User: The target is a helix-turn-helix domain-containing protein from Actinomycetes: MPKRFIQLADVAEILDISAAQAYALVRSGELPAIKVGGRGQWRVETSELEDYIQRMYTETRDFVAKHPFGQTDAEG

The starting design is an antibody Fv: VH: QVQLVQSGAEVKKPGASVKVSCKAFGYTFTKYMIHWVRQAPGQGLEWVGWIIIKIDLTNYAQKFQGRVTMTRDTSISTAYMELSRLRSDDTAVYYCARAPIPRPELDIWGQGTMVTVSS VL: DIQMTQSPSSVSASVGDRVTIACRASESVNFNLNWYQQRPGKAPQLLIYAADILASGVPSRFSGSGSGTDFTLTINSLQPEDFATYYCQQASFLTSTFGGGTKLEIK

The two are predicted to dock like this:
Amino acid sequence: MPKRFIQLADVAEILDISAAQAYALVRSGELPAIKVGGRGQWRVETSELEDYIQRMYTETRDFVAKHPFGQTDAEG
Amino acid sequence: QVQLVQSGAEVKKPGASVKVSCKAFGYTFTKYMIHWVRQAPGQGLEWVGWIIIKIDLTNYAQKFQGRVTMTRDTSISTAYMELSRLRSDDTAVYYCARAPIPRPELDIWGQGTMVTVSS
Amino acid sequence: DIQMTQSPSSVSASVGDRVTIACRASESVNFNLNWYQQRPGKAPQLLIYAADILASGVPSRFSGSGSGTDFTLTINSLQPEDFATYYCQQASFLTSTFGGGTKLEIK
């Protein structure tokens, strides 16, 4: 059963964030979404969630590169 | 110990279906996703698709769209992959593998299930 | 679909050697590149994720590098247990593609 669009509750579960945080992402436009139906229920395209996840990984990697810890993780 | 244990080998005729099971031990099954990956004899790895266990969300490789269904039963910590309209080039070892959400790395693998499709 | 090309398809080397395996994506995958080791008759095992992060329990002689389209796996000071086939995988949240594999034979 393919789902091209998912609900904000699913976004919150996938990202492990609160419902309020998920709402803030779509309301701000940081996570592109559409509103459907008479009460304007939010829907997020899975490709848009993918793009959001990739942006967050890139930002985190950039942050870590600029603020390295002074330890070697590869040696046991 | 964290592990995935798969159902036993299957022999099928062309046109049949097969359903492989993958039982999870030692971790919270609903906190992860399960990927399915196959390997034809002497060949490389081929991604089939994934399921996010908690929300029952699936995504399949285009090649398998319309022939594969991934499901789960959270009461017994078990994921399933069903492949229909089998043909000889579906002969492969089918692996289930766990990935954290939303990370795509496959950190725990099942032992594999050989599916042989022969006339 | 993103195509992943590994080279070489096989390589022979001696214990103690340094071995480098290449993986190329048909389009940028940023750092979404994982490496797996598969010993004969066994399931694959995760070695490296996010291009250069060692998975838990993986010996430090393994390292990954690259971003975008060109990636390498390096094994320093090759050991007898490193005889295996190595696969790269581009893996995003939605989709995944494996390379064709590189068989490493120990002389």

How does it sit on the target?

Model: Numbering runs sequentially along the heavy chain (HC), light chain (LC) and target. HC Ile52, Ile55 and Ile101 gather around target Ile14, joined by LC Phe93, while HC Lys54 forms a salt bridge with target Glu13. The LC loops follow a target helix, hydrogen bonding to Glu50 and Gln54, and LC Asp52 pairs with target Arg61. All structures and binding outcomes here are computer predictions, not measurements.

User: With that as the reference, what does LC F31G do? Phe31, in CDR-L1, lies against target Tyr57, Thr58 and Arg61.

Model: This mutation is expected to hurt, and the design has no reliable pose. Glycine removes the ring and loosens the backbone, probably costing the loop its hold on the helix.

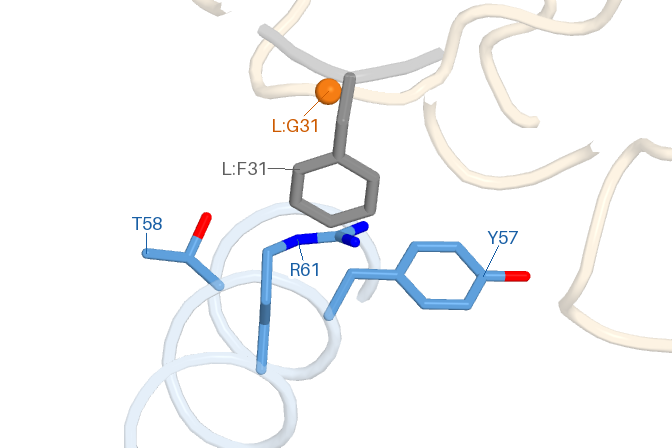
LC F31G beside target Tyr57, Thr58 and Arg61, with the old side chain gray, the new one orange and target residues blue. The close-ups each come from a single predicted structure, whose polar contacts are dashed; a bond that most other predictions lack is treated as absent in the text.

User: What about LC F31Y, adding a hydroxyl to the ring that meets those residues?

Model: Predicted binding stays about the same, so Phe31 remains. Tyr31 rests against target Arg61 alone, suggesting that this is the contact for which a ring matters most.

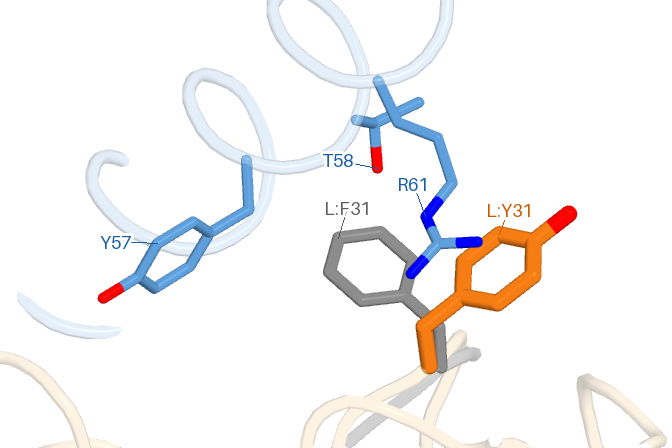
LC F31Y with target Tyr57, Thr58 and Arg61.

User: HC Ile55, in CDR-H2, touches target Asp10, Glu13 and Ile14. How does I55Y fare?

Model: It is expected to hurt badly. The antibody cannot be placed with confidence, perhaps because tyrosine's long ring does not fit where the compact isoleucine meets the helix.

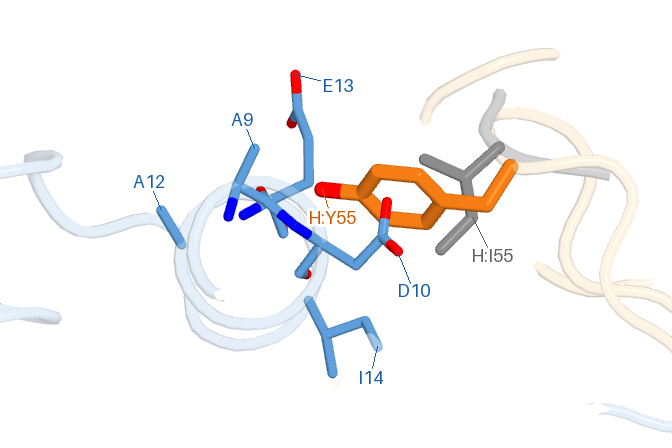
HC I55Y laid onto the reference pose, near target Asp10, Glu13 and Ile14.

User: Suppose LC A50D comes with LC F93M. Ala50 makes a backbone hydrogen bond to target Arg61. Phe93, in CDR-L3, contacts target Ile14, Leu49, Glu50 and Ile53, with a backbone hydrogen bond to Glu50.

Model: Together they are expected to hurt a great deal, leaving the pose uncertain. Flexible methionine may fill the largely hydrophobic pocket less well than a flat ring, but the new aspartate could also be responsible.

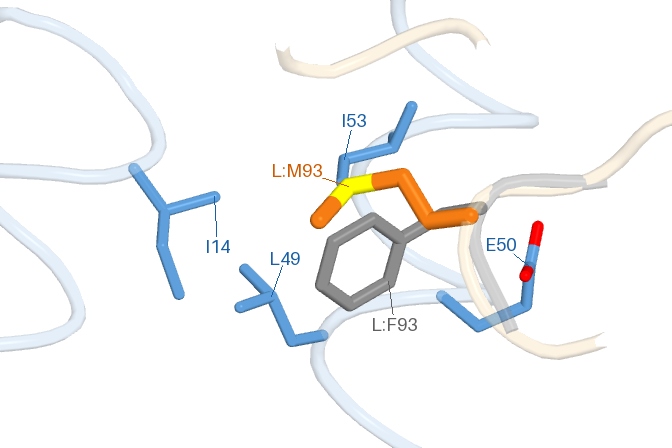
LC F93M laid onto the reference pose, among target Ile14, Leu49, Glu50 and Ile53.

User: And LC N30Y with LC S92R? Asn30 grazes target Gln54, and Ser92 hydrogen bonds to target Glu50.

Model: Little change is expected, and neither is kept. Tyr30 leans on target Gln54 and Arg92 forms a salt bridge with target Glu50, while LC Phe93 loses target Leu49. The gains and the loss may cancel.

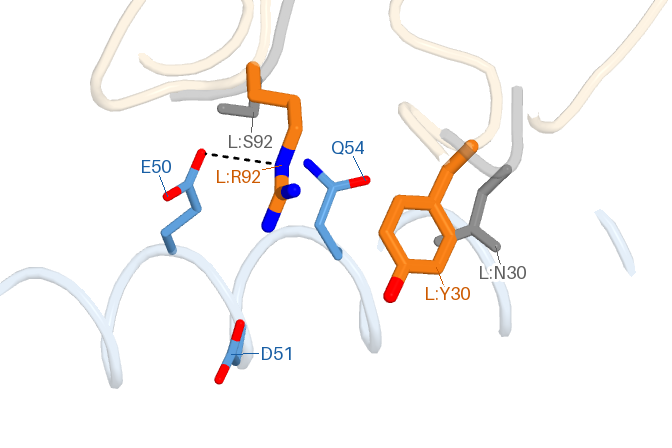
LC S92R and N30Y with target Glu50, Asp51 and Gln54.

User: HC Arg103, in CDR-H3, only brushes target Tyr57. What happens with R103L?

Model: It is expected neither to help nor to hurt, so Arg103 stays. Leucine makes fuller contact with target Tyr57 without apparent benefit, and the positive charge seems dispensable.

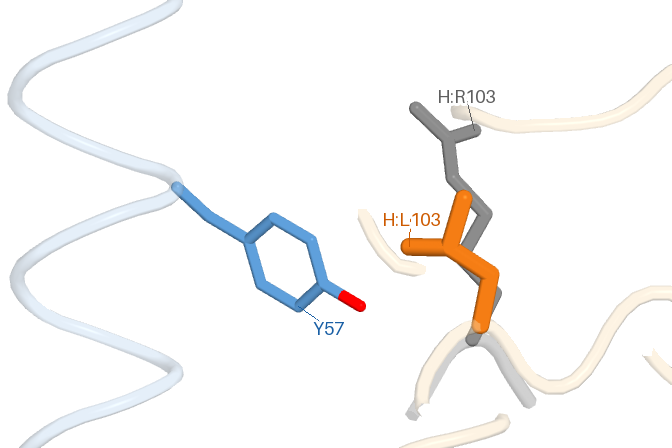
HC R103L beside target Tyr57.

User: What does LC F31S do, replacing the ring against target Tyr57, Thr58 and Arg61?

Model: Serine is expected to hurt severely. No dependable pose emerges, and a small polar group probably cannot replace the ring's broad surface. The contacts do not explain why it fares worse than glycine.

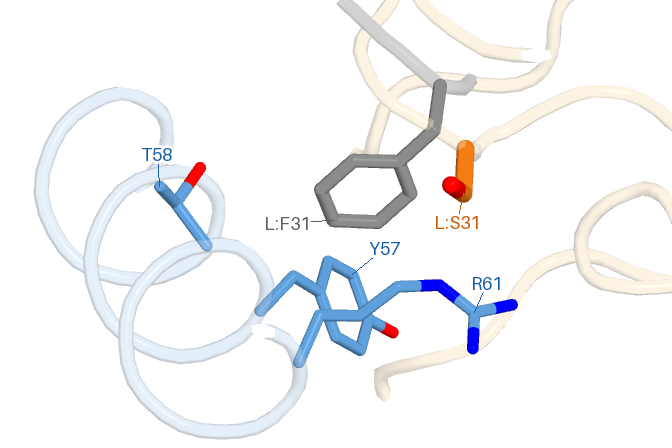
LC F31S near target Tyr57, Thr58 and Arg61.

User: How about LC F93A alone, where phenylalanine sits among target Ile14, Leu49, Glu50 and Ile53?

Model: That is expected to hurt greatly, with no trustworthy placement of the antibody. The ring bridges two target helices, and a methyl group would likely leave a gap between the partners.

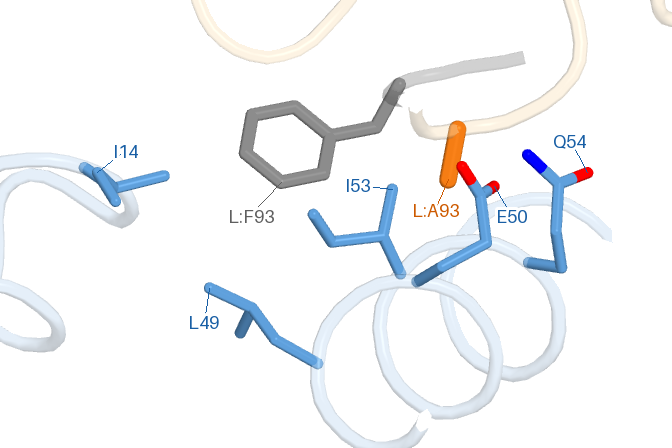
LC F93A laid onto the reference pose, with target Ile14, Leu49, Glu50 and Ile53.

User: Take HC R103K with LC F31R. Arg103 skims target Tyr57, while Phe31 covers target Tyr57, Thr58 and Arg61.

Model: The pair is expected to hurt substantially, and its pose is unresolved. An arginine facing target Arg61 could be repelled, though this design does not separate the two mutations.

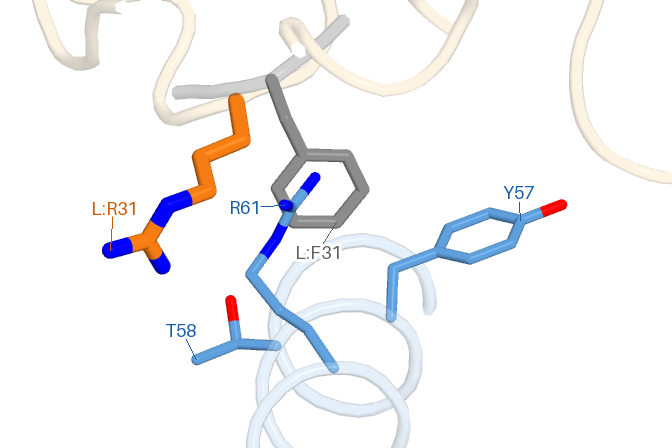
LC F31R with target Tyr57, Thr58 and Arg61.

User: HC Pro104 makes no consistent contact with the target. Does P104I matter?

Model: Yes, it is expected to hurt, and no clear pose results. Contacts offer no explanation, but proline's rigidity may help shape CDR-H3.

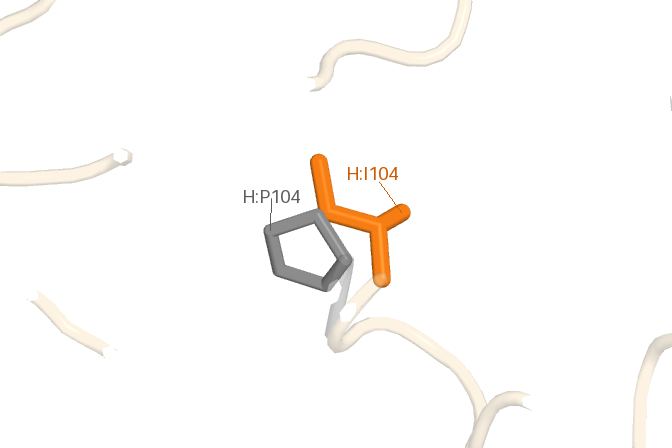
HC P104I, with no target residue close enough to draw.

User: What of LC F93Y, at the ring touching target Ile14, Leu49, Glu50 and Ile53?

Model: The added hydroxyl is expected to hurt sharply. Without a reliable pose the cause is uncertain, but the pocket may lack room or a hydrogen bond partner for it. The same swap is tolerated at LC position 31, so surroundings matter.

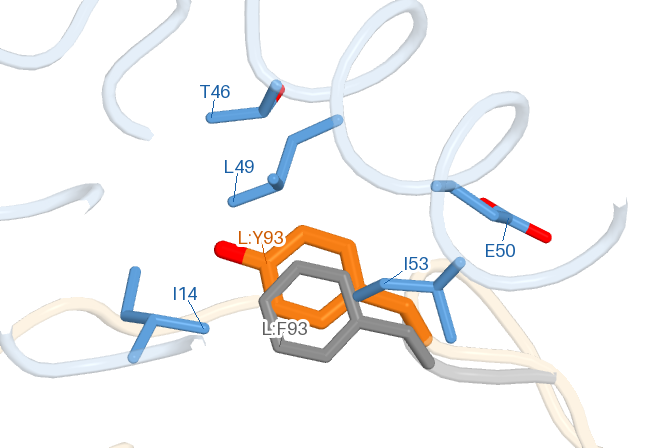
LC F93Y among target Ile14, Thr46, Leu49, Glu50 and Ile53.

User: And LC S92M, replacing the serine that hydrogen bonds to target Glu50?

Model: This is expected to help, and the design becomes the reference. Met92 lies along target Glu50 and Gln54, and LC Asn30 gains a hydrogen bond to Gln54, although LC Phe93 loses target Leu49. Long polar side chains have nonpolar stems, which methionine may cover better than serine or arginine does.

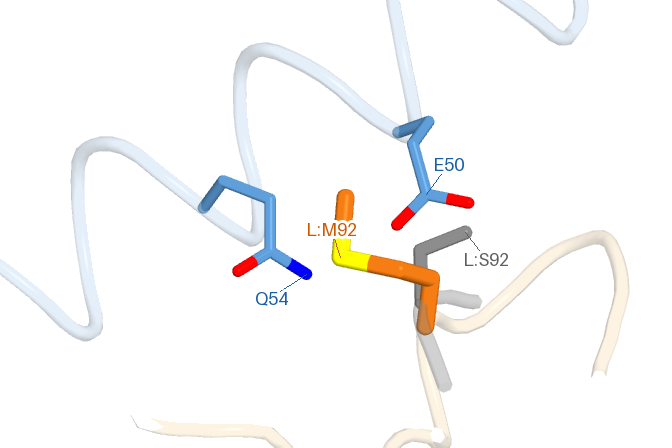
LC S92M with target Glu50 and Gln54.

User: HC Thr58, in CDR-H2, just reaches target Pro2. What does T58I do?

Model: The prediction is essentially unchanged, and Thr58 stays. Isoleucine only grazes target Pro2 and Lys3, probably burying too little surface to count.

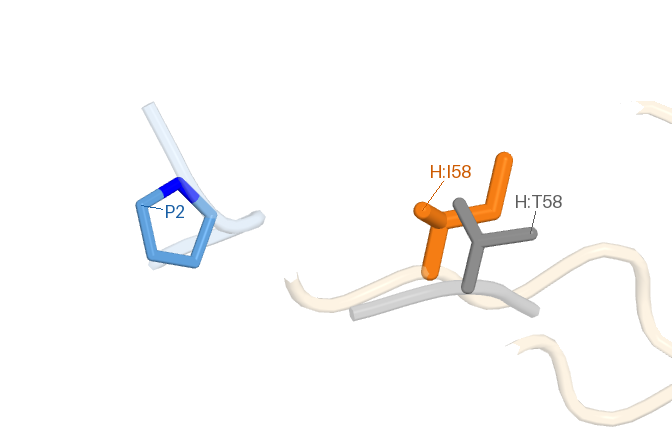
HC T58I beside target Pro2.

User: Consider HC R103K with LC L94I. Arg103 lightly touches target Tyr57. Leu94 contacts target Thr46 and Glu50, with a backbone hydrogen bond to Glu50.

Model: The combination is expected to hurt and is dropped. Lys103 settles against target Tyr57 and Ile94 keeps leucine's interactions, so the contacts do not explain the decline, and neither mutation can be singled out.

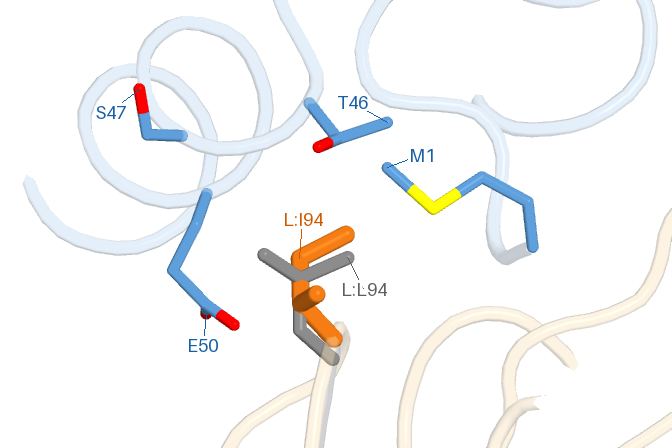
LC L94I with target Met1, Thr46, Ser47 and Glu50.

User: What about HC L57M with HC P102K? Leu57 touches target Lys3 and Ile6, and Pro102 touches target Ile53.

Model: These are expected to help, and both join LC Met92 in the reference. Met57 contacts target Arg4, Ile6 and Ile14, Lys102 reaches target Leu15 as well as Ile53, and LC Phe93 regains target Leu49. Longer, flexible side chains may cover the hydrophobic patch more fully, though the credit cannot be divided.

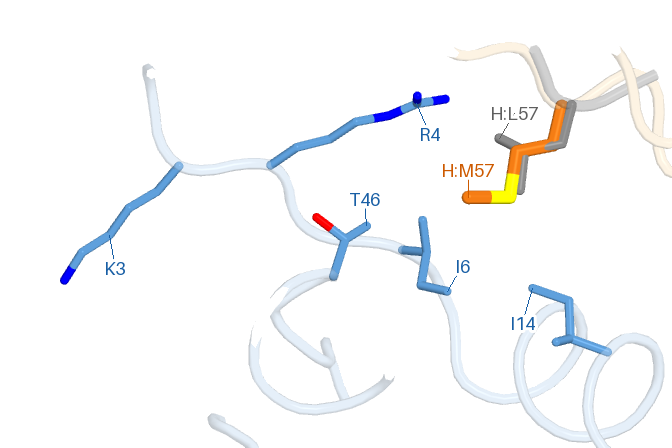
HC L57M with target Lys3, Arg4, Ile6 and Ile14.

User: HC Lys102 now lies against target Leu15 and Ile53. How does K102R compare?

Model: Arginine is expected to help, so it enters the reference. It gives up target Ile53, contacts Ile14 and Leu15, and hydrogen bonds to the Ile14 backbone. Since the charge is unchanged, the gain plausibly comes from the reach and hydrogen bonding geometry of its guanidinium group.

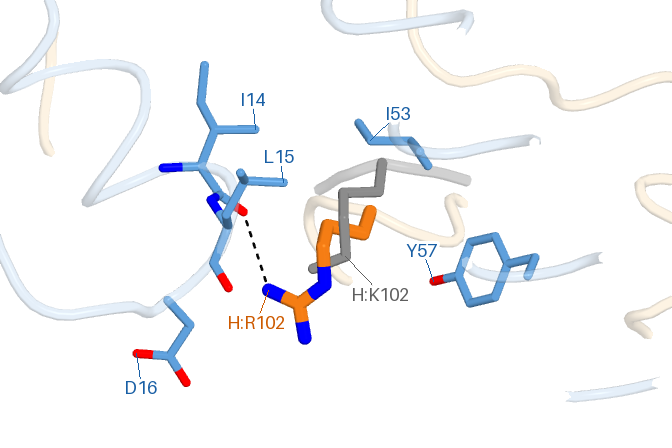
HC K102R with target Ile14, Leu15, Asp16 and Ile53.

User: In this reference, HC Thr58 makes a backbone hydrogen bond to target Arg4. What does T58I do here?

Model: Here it is expected to hurt, so threonine is retained. Ile58 has no lasting target contact, and HC Met57 also loses target Arg4. A previously neutral mutation probably becomes costly because the loop now has an interaction to lose.

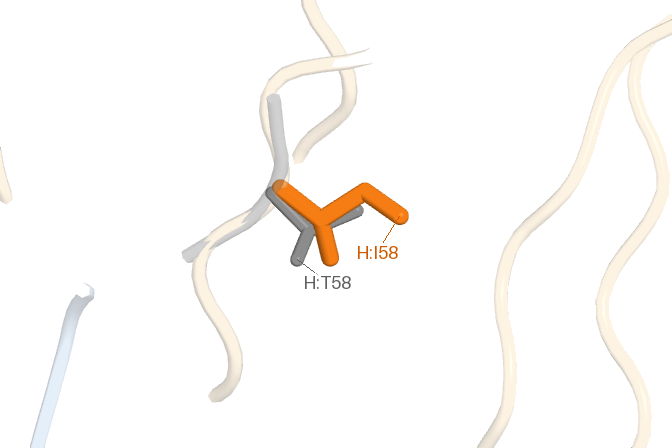
HC T58I, with no target residue near enough to show.

User: And LC I53R with LC L94R? LC Ile53 has no regular target contact, while Leu94 meets target Thr46 and Glu50 and makes its backbone hydrogen bond to Glu50.

Model: They are expected to hurt heavily, and the reference stands. Arg94 keeps those interactions and adds target Ser47, but LC Arg53 sits close to target Arg61, and HC Met57 and Thr58 both lose target Arg4. Charge repulsion and those losses may each contribute, with neither mutation isolated.

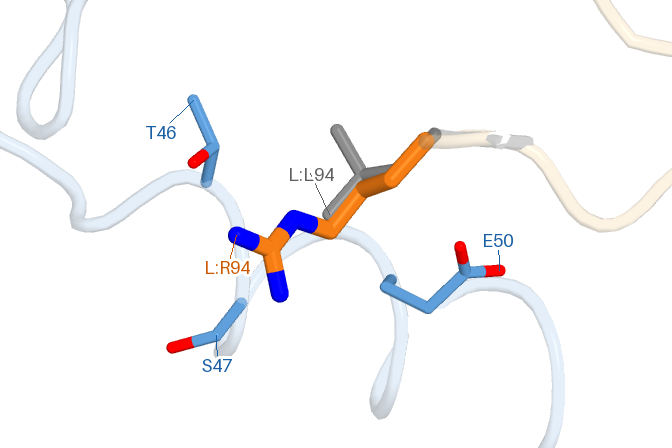
LC L94R with target Thr46, Ser47 and Glu50.

User: Which design is best overall?

Model: The one carrying LC S92M, HC L57M and HC P102R, the last reached by way of lysine: VH: QVQLVQSGAEVKKPGASVKVSCKAFGYTFTKYMIHWVRQAPGQGLEWVGWIIIKIDMTNYAQKFQGRVTMTRDTSISTAYMELSRLRSDDTAVYYCARAPIRRPELDIWGQGTMVTVSS VL: DIQMTQSPSSVSASVGDRVTIACRASESVNFNLNWYQQRPGKAPQLLIYAADILASGVPSRFSGSGSGTDFTLTINSLQPEDFATYYCQQAMFLTSTFGGGTKLEIK

Its predicted binding is far better than the starting design's, and the modelled interface is moderately confident.

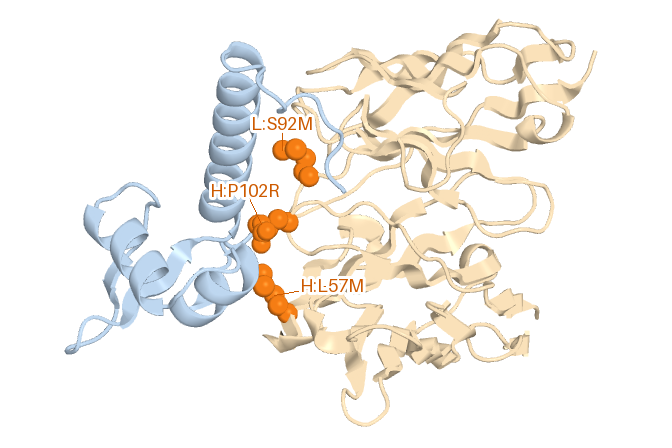
The whole final complex, with the target pale blue, the binder pale orange and side chains that differ from the start as orange spheres.

User: So what does this target want from a binder?

Model: The predictions favor close hydrophobic cover around target Ile14, from HC Ile52, Ile55, Met57 and Ile101 and from LC Phe93, with HC Arg102 adding a hydrogen bond to the target backbone. Along the helix bearing target Glu50, Gln54 and Arg61, they favor methionine at LC 92 and an aromatic ring at LC 31, with LC Leu94 retained. Polar contacts complete the interface: LC Asn30 and Asn32 to target Gln54, LC Asp52 to target Arg61, HC Lys54 to target Glu13, and HC Thr58 to target Arg4.

They disfavor small residues at LC 31, shrinking LC Phe93 or adding a hydroxyl to it, tyrosine at HC 55, and isoleucine at HC 104 or, once target Arg4 is engaged, at HC 58. Positive charge near target Arg61 also looks unfavorable, though that evidence comes only from paired mutations.